Engineer: A lone tryptophan sits on a strand of our target, a bacterial plasmid stabilization protein, next to an arginine-rich helix.

The target sequence is MIQLVWTHTFARTARRFLKRTPHLRGEFEHTLRQLEEDPSHPKLRLHPLKGKLAGKHAVSLTYSHRIVLILALEDDQIILLDVGTHDQAYR

The starting design, an 83-residue minibinder, is SIRSAVSNMILSLPSDDEIKSLRKGAKKIGDEGADLFDQLIEVVKKIDALEKAGKDGDDNKEFQEAFDLFNKLLKKFNKAAAQ

Backbone model:
């Protein structure tokens, strides 16, 4: 079982995201559950990021929203960093 | 699931009635589950209060310690719930 580590920034951006888009709460919660169970699940589209976000990964929340994270799987952890639209999540 | 509901407390502070219901669920794990839940709700309330007071900067030691404690307690709770 993977431990999701909540960063301060992620909690703040997630609250803002869910306040603006409350209809996505179910999808958000399901995506986090999927990360805990199997981060390689095809629906997540887990992929590495490039440029100034090198070393980080993203998973799909919706067709236009992403969760940015760090894989620390040697410690059975995923560090949650950000959630939002593609432009916001990759800043 | 009780694990999802407990982790979601960081996103939205539960009402008193929701706390009572969640605690009953945590008690089904045993005394450890109920004890960890009580500590989790205390730390979530502290995080909420600090945020509302504007004391949630990256350099605020009290806020950072509360967030670290949340993650440590959540790990313990998830482990207890899985057994």
């Amino acid at each position: 079982m993977i431990q999701l580590v909540w960063t301060h920034t992620f909690a703040r951006t997630a609250r803002r995201f869910l306040k603006r888009t409350p209809h996505l709460r179910g999808e958000f919660e399901h995506t986090l559950r999927q990360l805990e169970e199997d981060p390689s699940h095809p629906k997540l589209r887990l992929h590495p990021l490039k440029g100034k976000l090198a070393g980080k990964h993203a998973v799909s929340l919706t067709y236009s929203h992403r969760i940015v994270l760090i894989l620390a799987l040697e410690d059975d952890q995923i560090i949650l960093l950000d959630v939002g639209t593609h432009d916001q999540a990759y800043r | 699931s009780i694990r999802s509901a407990v982790s979601n407390m960081i996103l939205s502070l539960p009402s008193d009635d929701e706390i009572k219901s969640l605690r009953k669920g945590a008690k089904k794990i045993g005394d450890e589950g109920a004890d960890l839940f009580d500590q989790l709700i205390e730390v979530v309330k502290k995080i909420d209060a600090l945020e509302k007071a504007g004391k949630d900067g990256d350099d605020n030691k009290e806020f950072q310690e509360a967030f670290d404690l949340f993650n440590k307690l959540l790990k313990k709770f998830n482990k207890a719930a899985a057994q």

Analyst: Every structure and binding outcome here is computed, not measured. Each step mutates the template, meaning the best binder design so far.

Engineer: Is binding worse or better with phenylalanine 70 to glutamine, in helix 4? The ring rests against target Trp6.

Analyst: Far worse, by prediction. The glutamine makes no lasting contact, and binder Asn71 stops packing against target Val5 and Trp6. A flexible amide probably cannot replace that aromatic surface. The template stays.

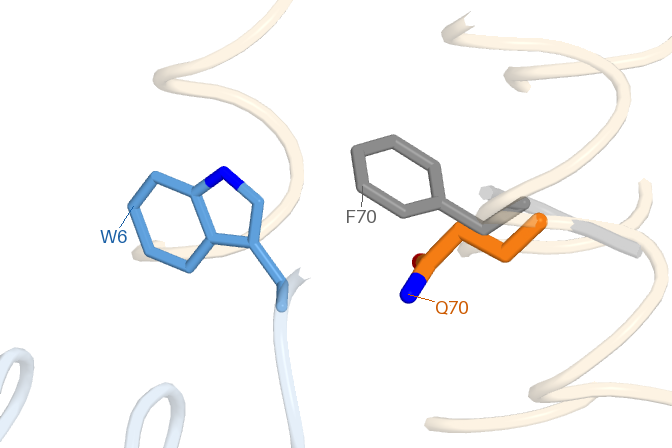
Phenylalanine 70 to glutamine beside target Trp6, with the old side chain gray, the new one orange and target residues blue. These views use one predicted model apiece and draw its polar contacts as dashes; the text counts only contacts that most of the models share.

Engineer: Is glutamate 51 to leucine harmful or helpful? This helix 3 glutamate forms a salt bridge with target Arg15.

Analyst: Neither, apparently, in the model, so it is not kept. Leucine lies against target Arg12 and Arg15, while binder Asp48 takes up a bridge to Arg15, which may compensate.

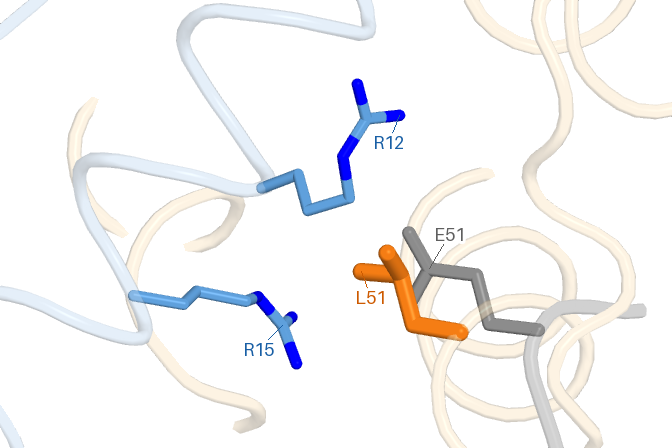
Glutamate 51 to leucine, with target Arg12 and Arg15.

Engineer: Take serine 7 to aspartate, in helix 1, with asparagine 71 to tryptophan, in helix 4. The serine grazes target Trp6; the asparagine packs against target Val5 and Trp6 and hydrogen-bonds to the latter's backbone. Which binds more tightly, variant or template?

Analyst: The template, by a wide predicted margin. The variant cannot be placed reliably on the target. Losing the backbone bond could matter, but either mutation may be responsible.

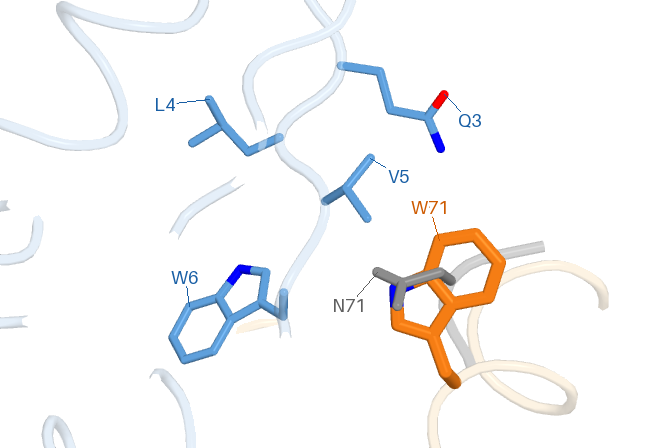
Asparagine 71 to tryptophan, with target Gln3, Leu4, Val5 and Trp6.

Engineer: Is arginine 3 to methionine predicted to strengthen binding? In helix 1, the arginine only brushes target Met1 and Arg33.

Analyst: No, it appears comparable, and the template stands. Methionine just skims target Met1, suggesting that neither side chain contributes much here.

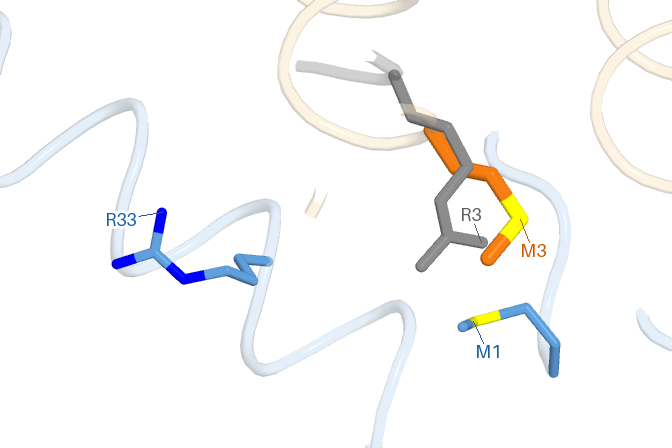
Arginine 3 to methionine, with target Met1 and Arg33.

Engineer: Does serine 7 to asparagine, with isoleucine 47 to methionine in helix 3, raise, lower or preserve binding? The originals lightly touch target Trp6 and Arg15, respectively.

Analyst: It lowers predicted binding sharply, so both are dropped. No dependable arrangement of the complex emerges, leaving no contacts to explain the loss.

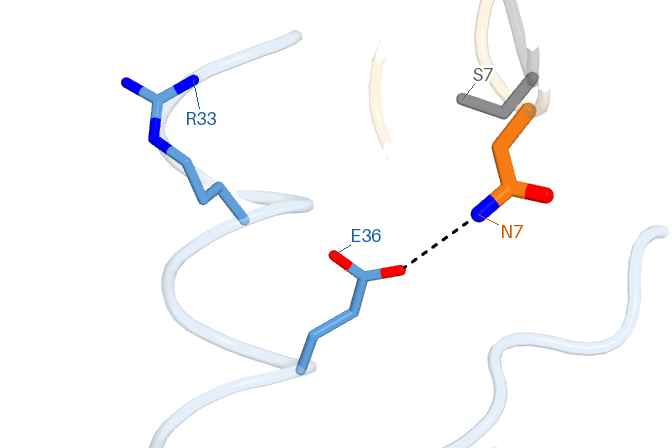
Serine 7 to asparagine, with target Arg33 and Glu36.

Engineer: How does the design bind with leucine 11 to tryptophan and isoleucine 47 to asparagine? The helix 1 leucine nestles among target Trp6, Ala14, Leu18 and Phe28; the isoleucine grazes target Arg15.

Analyst: More weakly than the template, as modelled. The asparagine still grazes Arg15. The tryptophan spreads to target Ala11, Arg25 and Glu29 but leaves Ala14, and binder Asn8 loses its hold on Glu29. The ring may be too bulky, though its effect is not isolated.

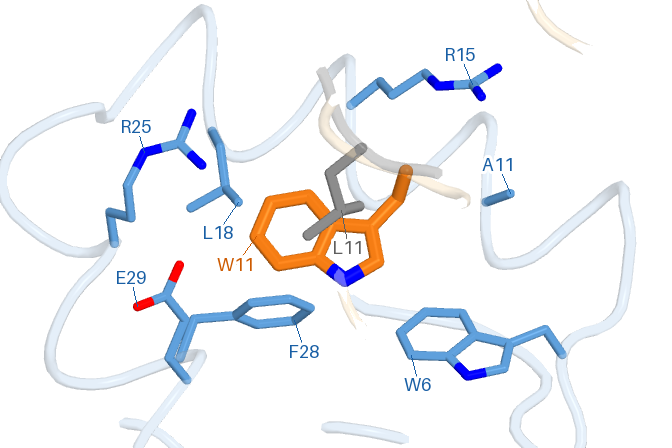
Leucine 11 to tryptophan, with target residues including Trp6, Leu18, Phe28 and Glu29.

Engineer: Is binding worse or better with phenylalanine 63 to tyrosine? This helix 4 ring leans on target His8.

Analyst: Far better, by prediction, and this becomes the template. Tyrosine still leans on His8, and binder Leu11 gains a backbone hydrogen bond with target Arg15, while some packing elsewhere disappears. A hydroxyl may suit these polar surroundings, but the contacts do not explain so large a gain.

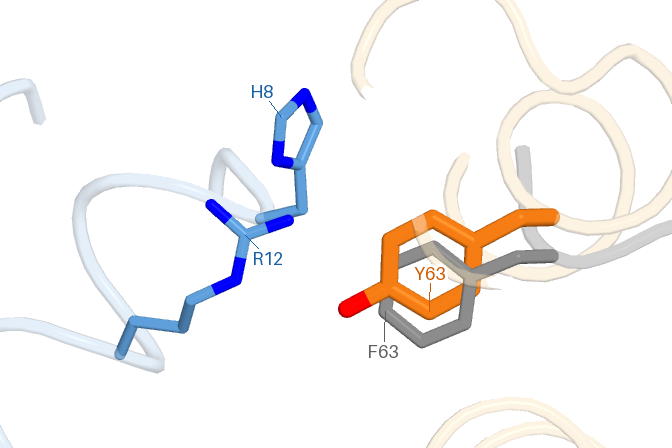
Phenylalanine 63 to tyrosine, with target His8 and Arg12.

Engineer: Is serine 4 to aspartate harmful or helpful? In this template, the helix 1 serine hardly reaches target Arg33.

Analyst: Neither, the prediction suggests, so serine stays. Aspartate forms a salt bridge with Arg33, but the cost of shedding water from both charges may cancel the benefit.

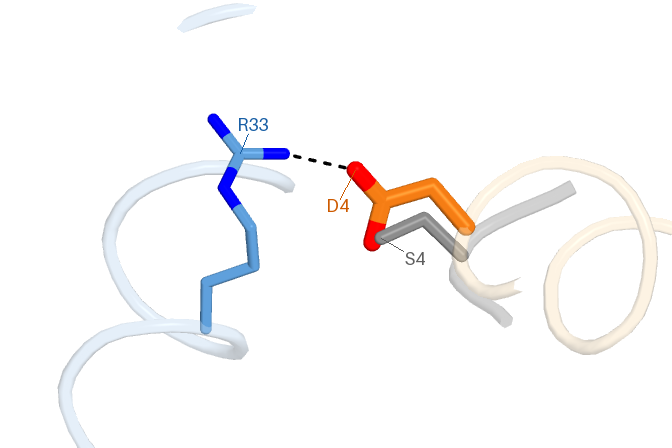
Serine 4 to aspartate, with target Arg33.

Engineer: At that same lightly engaged position, compare serine 4 to tryptophan with the template. Which binds more tightly?

Analyst: Neither; they look equivalent in the model, and the template holds. The ring covers target Trp6, Glu29, Leu32 and Arg33, so broader contact alone does not guarantee a gain.

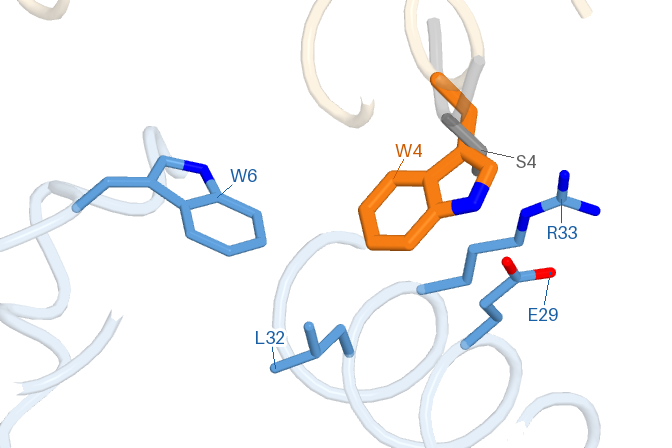
Serine 4 to tryptophan, with target Trp6, Glu29, Leu32 and Arg33.

Engineer: Is aspartate 58 to alanine predicted to strengthen binding? This loop residue touches target His8 and pairs with the charge of target Arg12.

Analyst: No, it appears comparable and is not adopted. Alanine loses the salt bridge and scarcely meets His8, so that bridge seems dispensable.

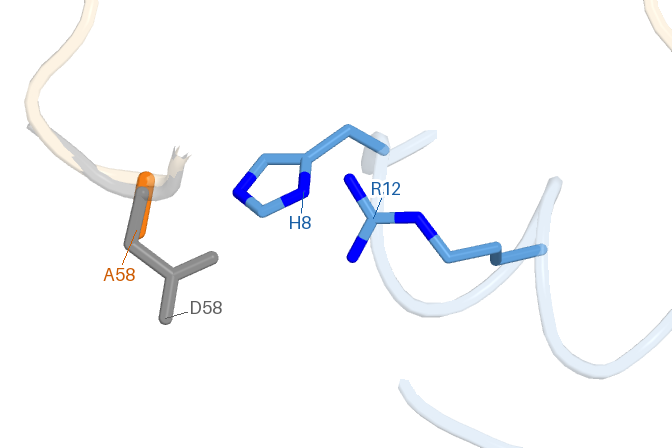
Aspartate 58 to alanine, with target His8 and Arg12.

Engineer: Consider aspartate 56 to proline with phenylalanine 67 to tyrosine. The loop aspartate has a backbone hydrogen bond with target Arg12; the helix 4 ring contacts target Thr7, His8 and Ala11. Is binding raised, lowered or preserved?

Analyst: Preserved, as computed, leaving the template unchanged. Proline has no steady contact, while tyrosine adds target Trp6 to the ring's partners. A loss and a gain may offset each other.

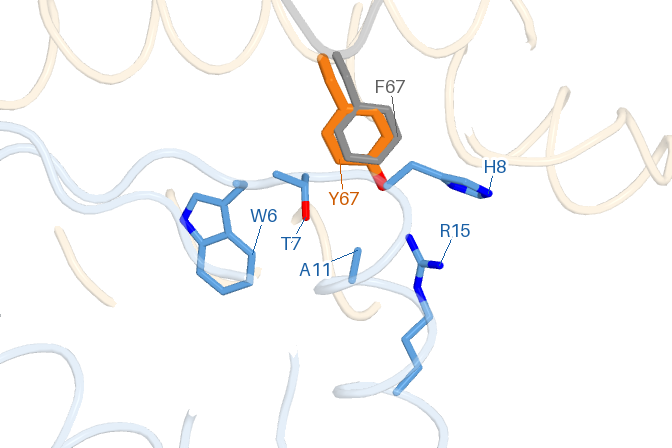
Phenylalanine 67 to tyrosine, with target Trp6, Thr7, His8, Ala11 and Arg15.

Engineer: Describe binding with serine 7 to threonine and phenylalanine 67 to valine. The serine still skims target Trp6, and the ring lies on target Thr7, His8 and Ala11.

Analyst: It is predicted to be tighter, and both mutations join the template. Threonine packs against target Trp6 and hydrogen-bonds to target Glu36; valine meets target Trp6, His8 and Ala11. These compact, branched side chains may fit around the tryptophan better, though neither earns the credit alone.

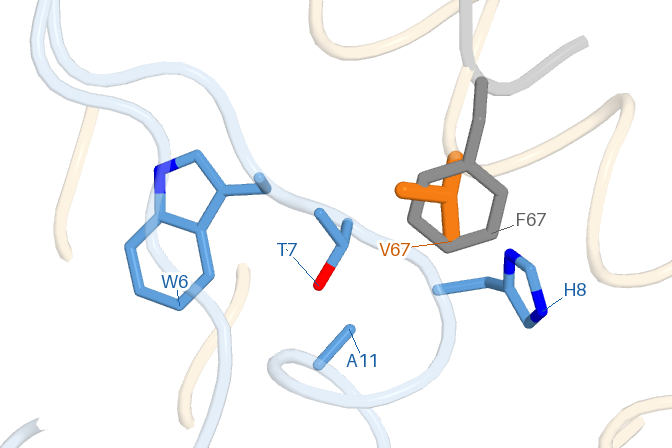
Phenylalanine 67 to valine, with target Trp6, Thr7, His8 and Ala11.

Engineer: Is binding worse or better with arginine 3 to valine and serine 12 to glutamine? The arginine now rests on target Met1, and the loop serine hydrogen-bonds to target Arg25.

Analyst: Neither; predicted binding is about unchanged, and the template remains. Valine leaves Met1 and merely brushes target Glu36. Glutamine keeps the Arg25 bond and adds packing, probably doing much the same job as serine.

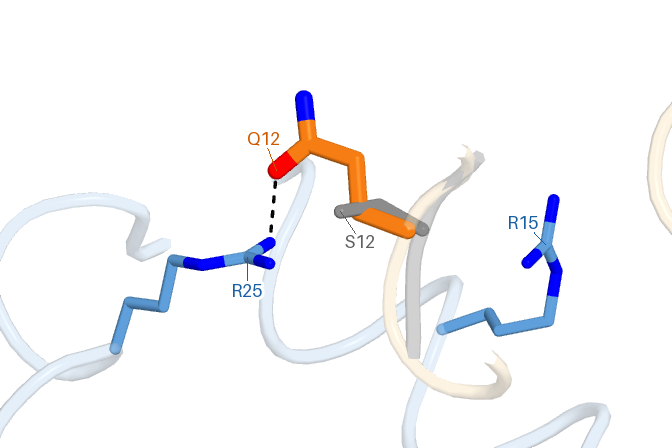
Serine 12 to glutamine, with target Arg15 and Arg25.

Engineer: Is glycine 30 to serine harmful or helpful? It sits in a loop without lasting target contact.

Analyst: Apparently neither, as modelled, so glycine stays. Serine also fails to engage, presumably because it lies away from the interface.

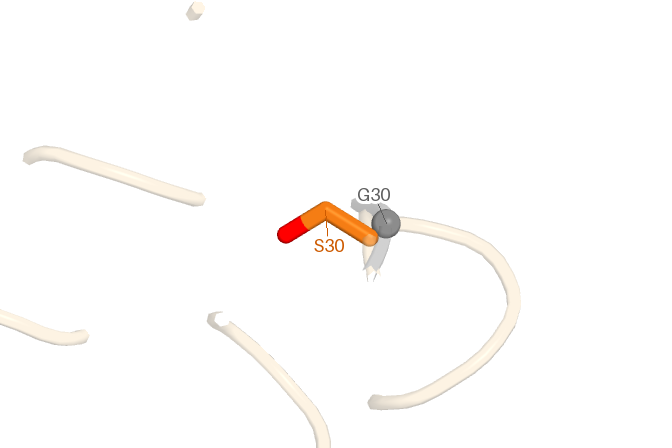
Glycine 30 to serine, with no target residue near enough to draw.

Engineer: Take serine 12 to lysine with asparagine 71 to aspartate. The serine bonds to target Arg25; the asparagine holds target Val5 and Trp6. Which binds more tightly, variant or template?

Analyst: The template is expected to. Lysine touches Arg25 without the hydrogen bond, bringing like charges together. Aspartate keeps the bond to Trp6's backbone but no longer packs against that residue. Either change could account for the decline.

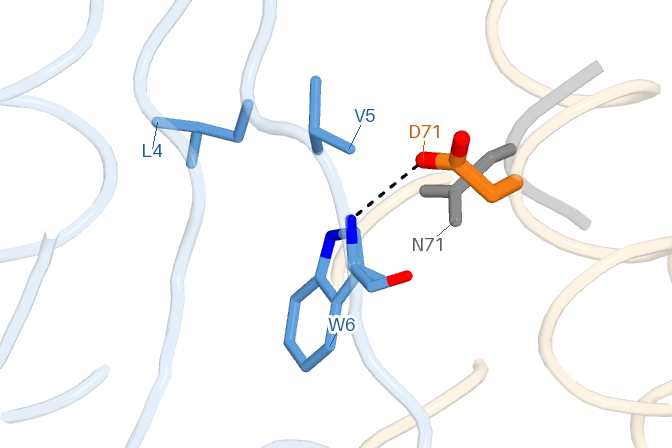
Asparagine 71 to aspartate, with target Leu4, Val5 and Trp6.

Engineer: Is stronger binding predicted for isoleucine 10 to proline with glutamine 64 to leucine? The helix 1 isoleucine contacts target Trp6 and makes a backbone hydrogen bond with target Arg15; the helix 4 glutamine touches target His8.

Analyst: No, it appears weaker, and neither is kept. The new residues retain those contacts, but the binder loses others with target Thr9, Arg12 and Arg15. Proline may distort its helix, although the leucine could also contribute.

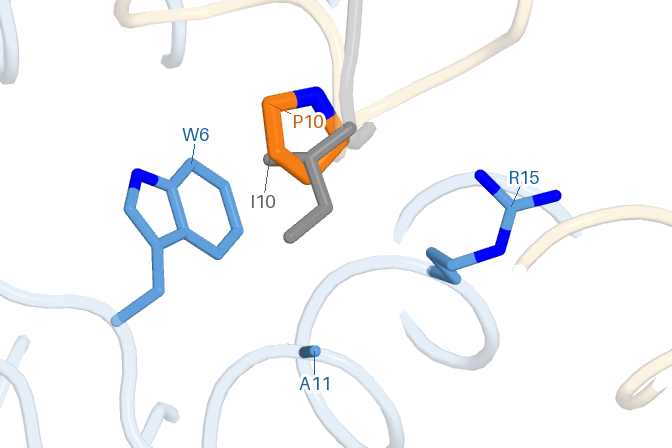
Isoleucine 10 to proline, with target Trp6, Ala11 and Arg15.

Engineer: Does isoleucine 10 to methionine with tyrosine 63 to tryptophan raise, lower or preserve binding? The isoleucine engages target Trp6 and Arg15; the tyrosine now packs against target His8 and Arg12, bonding to the latter's backbone.

Analyst: It raises predicted binding, and both are kept. Methionine retains the isoleucine's contacts and adds target Ala11. Tryptophan hydrogen-bonds to the backbone of target His8 and lies on Ala11 and Arg12. Together they may cover the target helix more snugly.

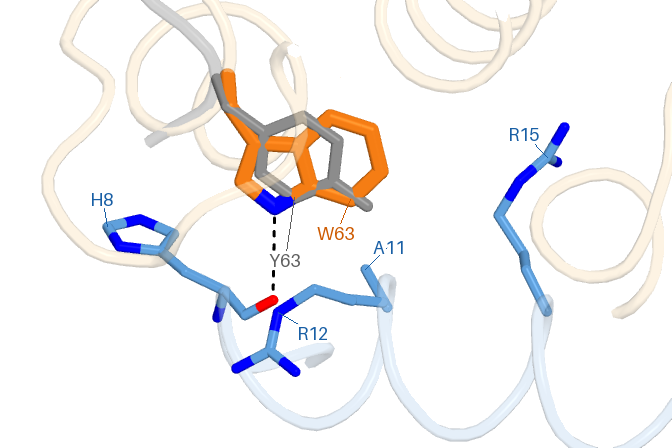
Tyrosine 63 to tryptophan, with target His8, Ala11, Arg12 and Arg15.

Engineer: Which design is best overall?

Analyst: The one carrying Thr7, Met10, Trp63 and Val67. It is predicted to bind far better than the starting design, with a confidently modelled interface.

Its sequence is SIRSAVTNMMLSLPSDDEIKSLRKGAKKIGDEGADLFDQLIEVVKKIDALEKAGKDGDDNKEWQEAVDLFNKLLKKFNKAAAQ

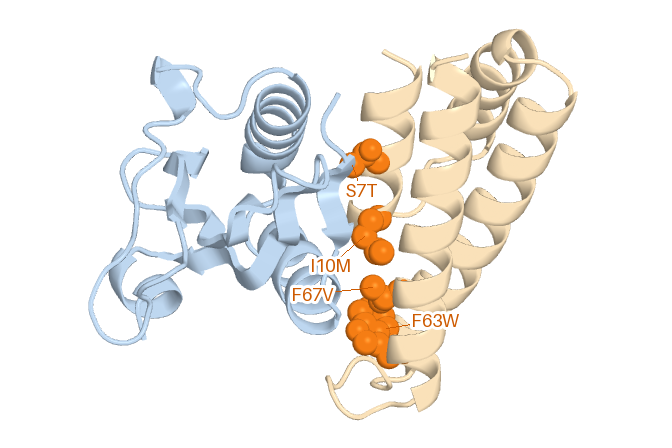
The final complex, with the target pale blue, the binder pale orange and side chains that differ from the start as orange spheres.

Engineer: What does this target want from a binder?

Analyst: The predictions favor surrounding target Trp6 with binder Thr7, Met10, Leu11, Val67 and Phe70: compact side chains at 7 and 67, aliphatic ones at 10 and 11, and an aromatic at 70. Binder Asn71 adds a neutral amide that bonds to the target strand. At binder position 63, they favor an aromatic that can donate a hydrogen bond. Acidic binder residues face target Arg12 and Arg15, though the bridges from positions 51 and 58 each seem expendable, and extra contact at position 4 brings no clear gain.

The clearest thing to avoid is trading binder Phe70 for a polar residue like glutamine. Paired mutations also argue, less certainly, against aspartate or asparagine at binder position 7, proline at 10, tryptophan at 11, lysine at 12, and replacing binder Ile47 or Asn71.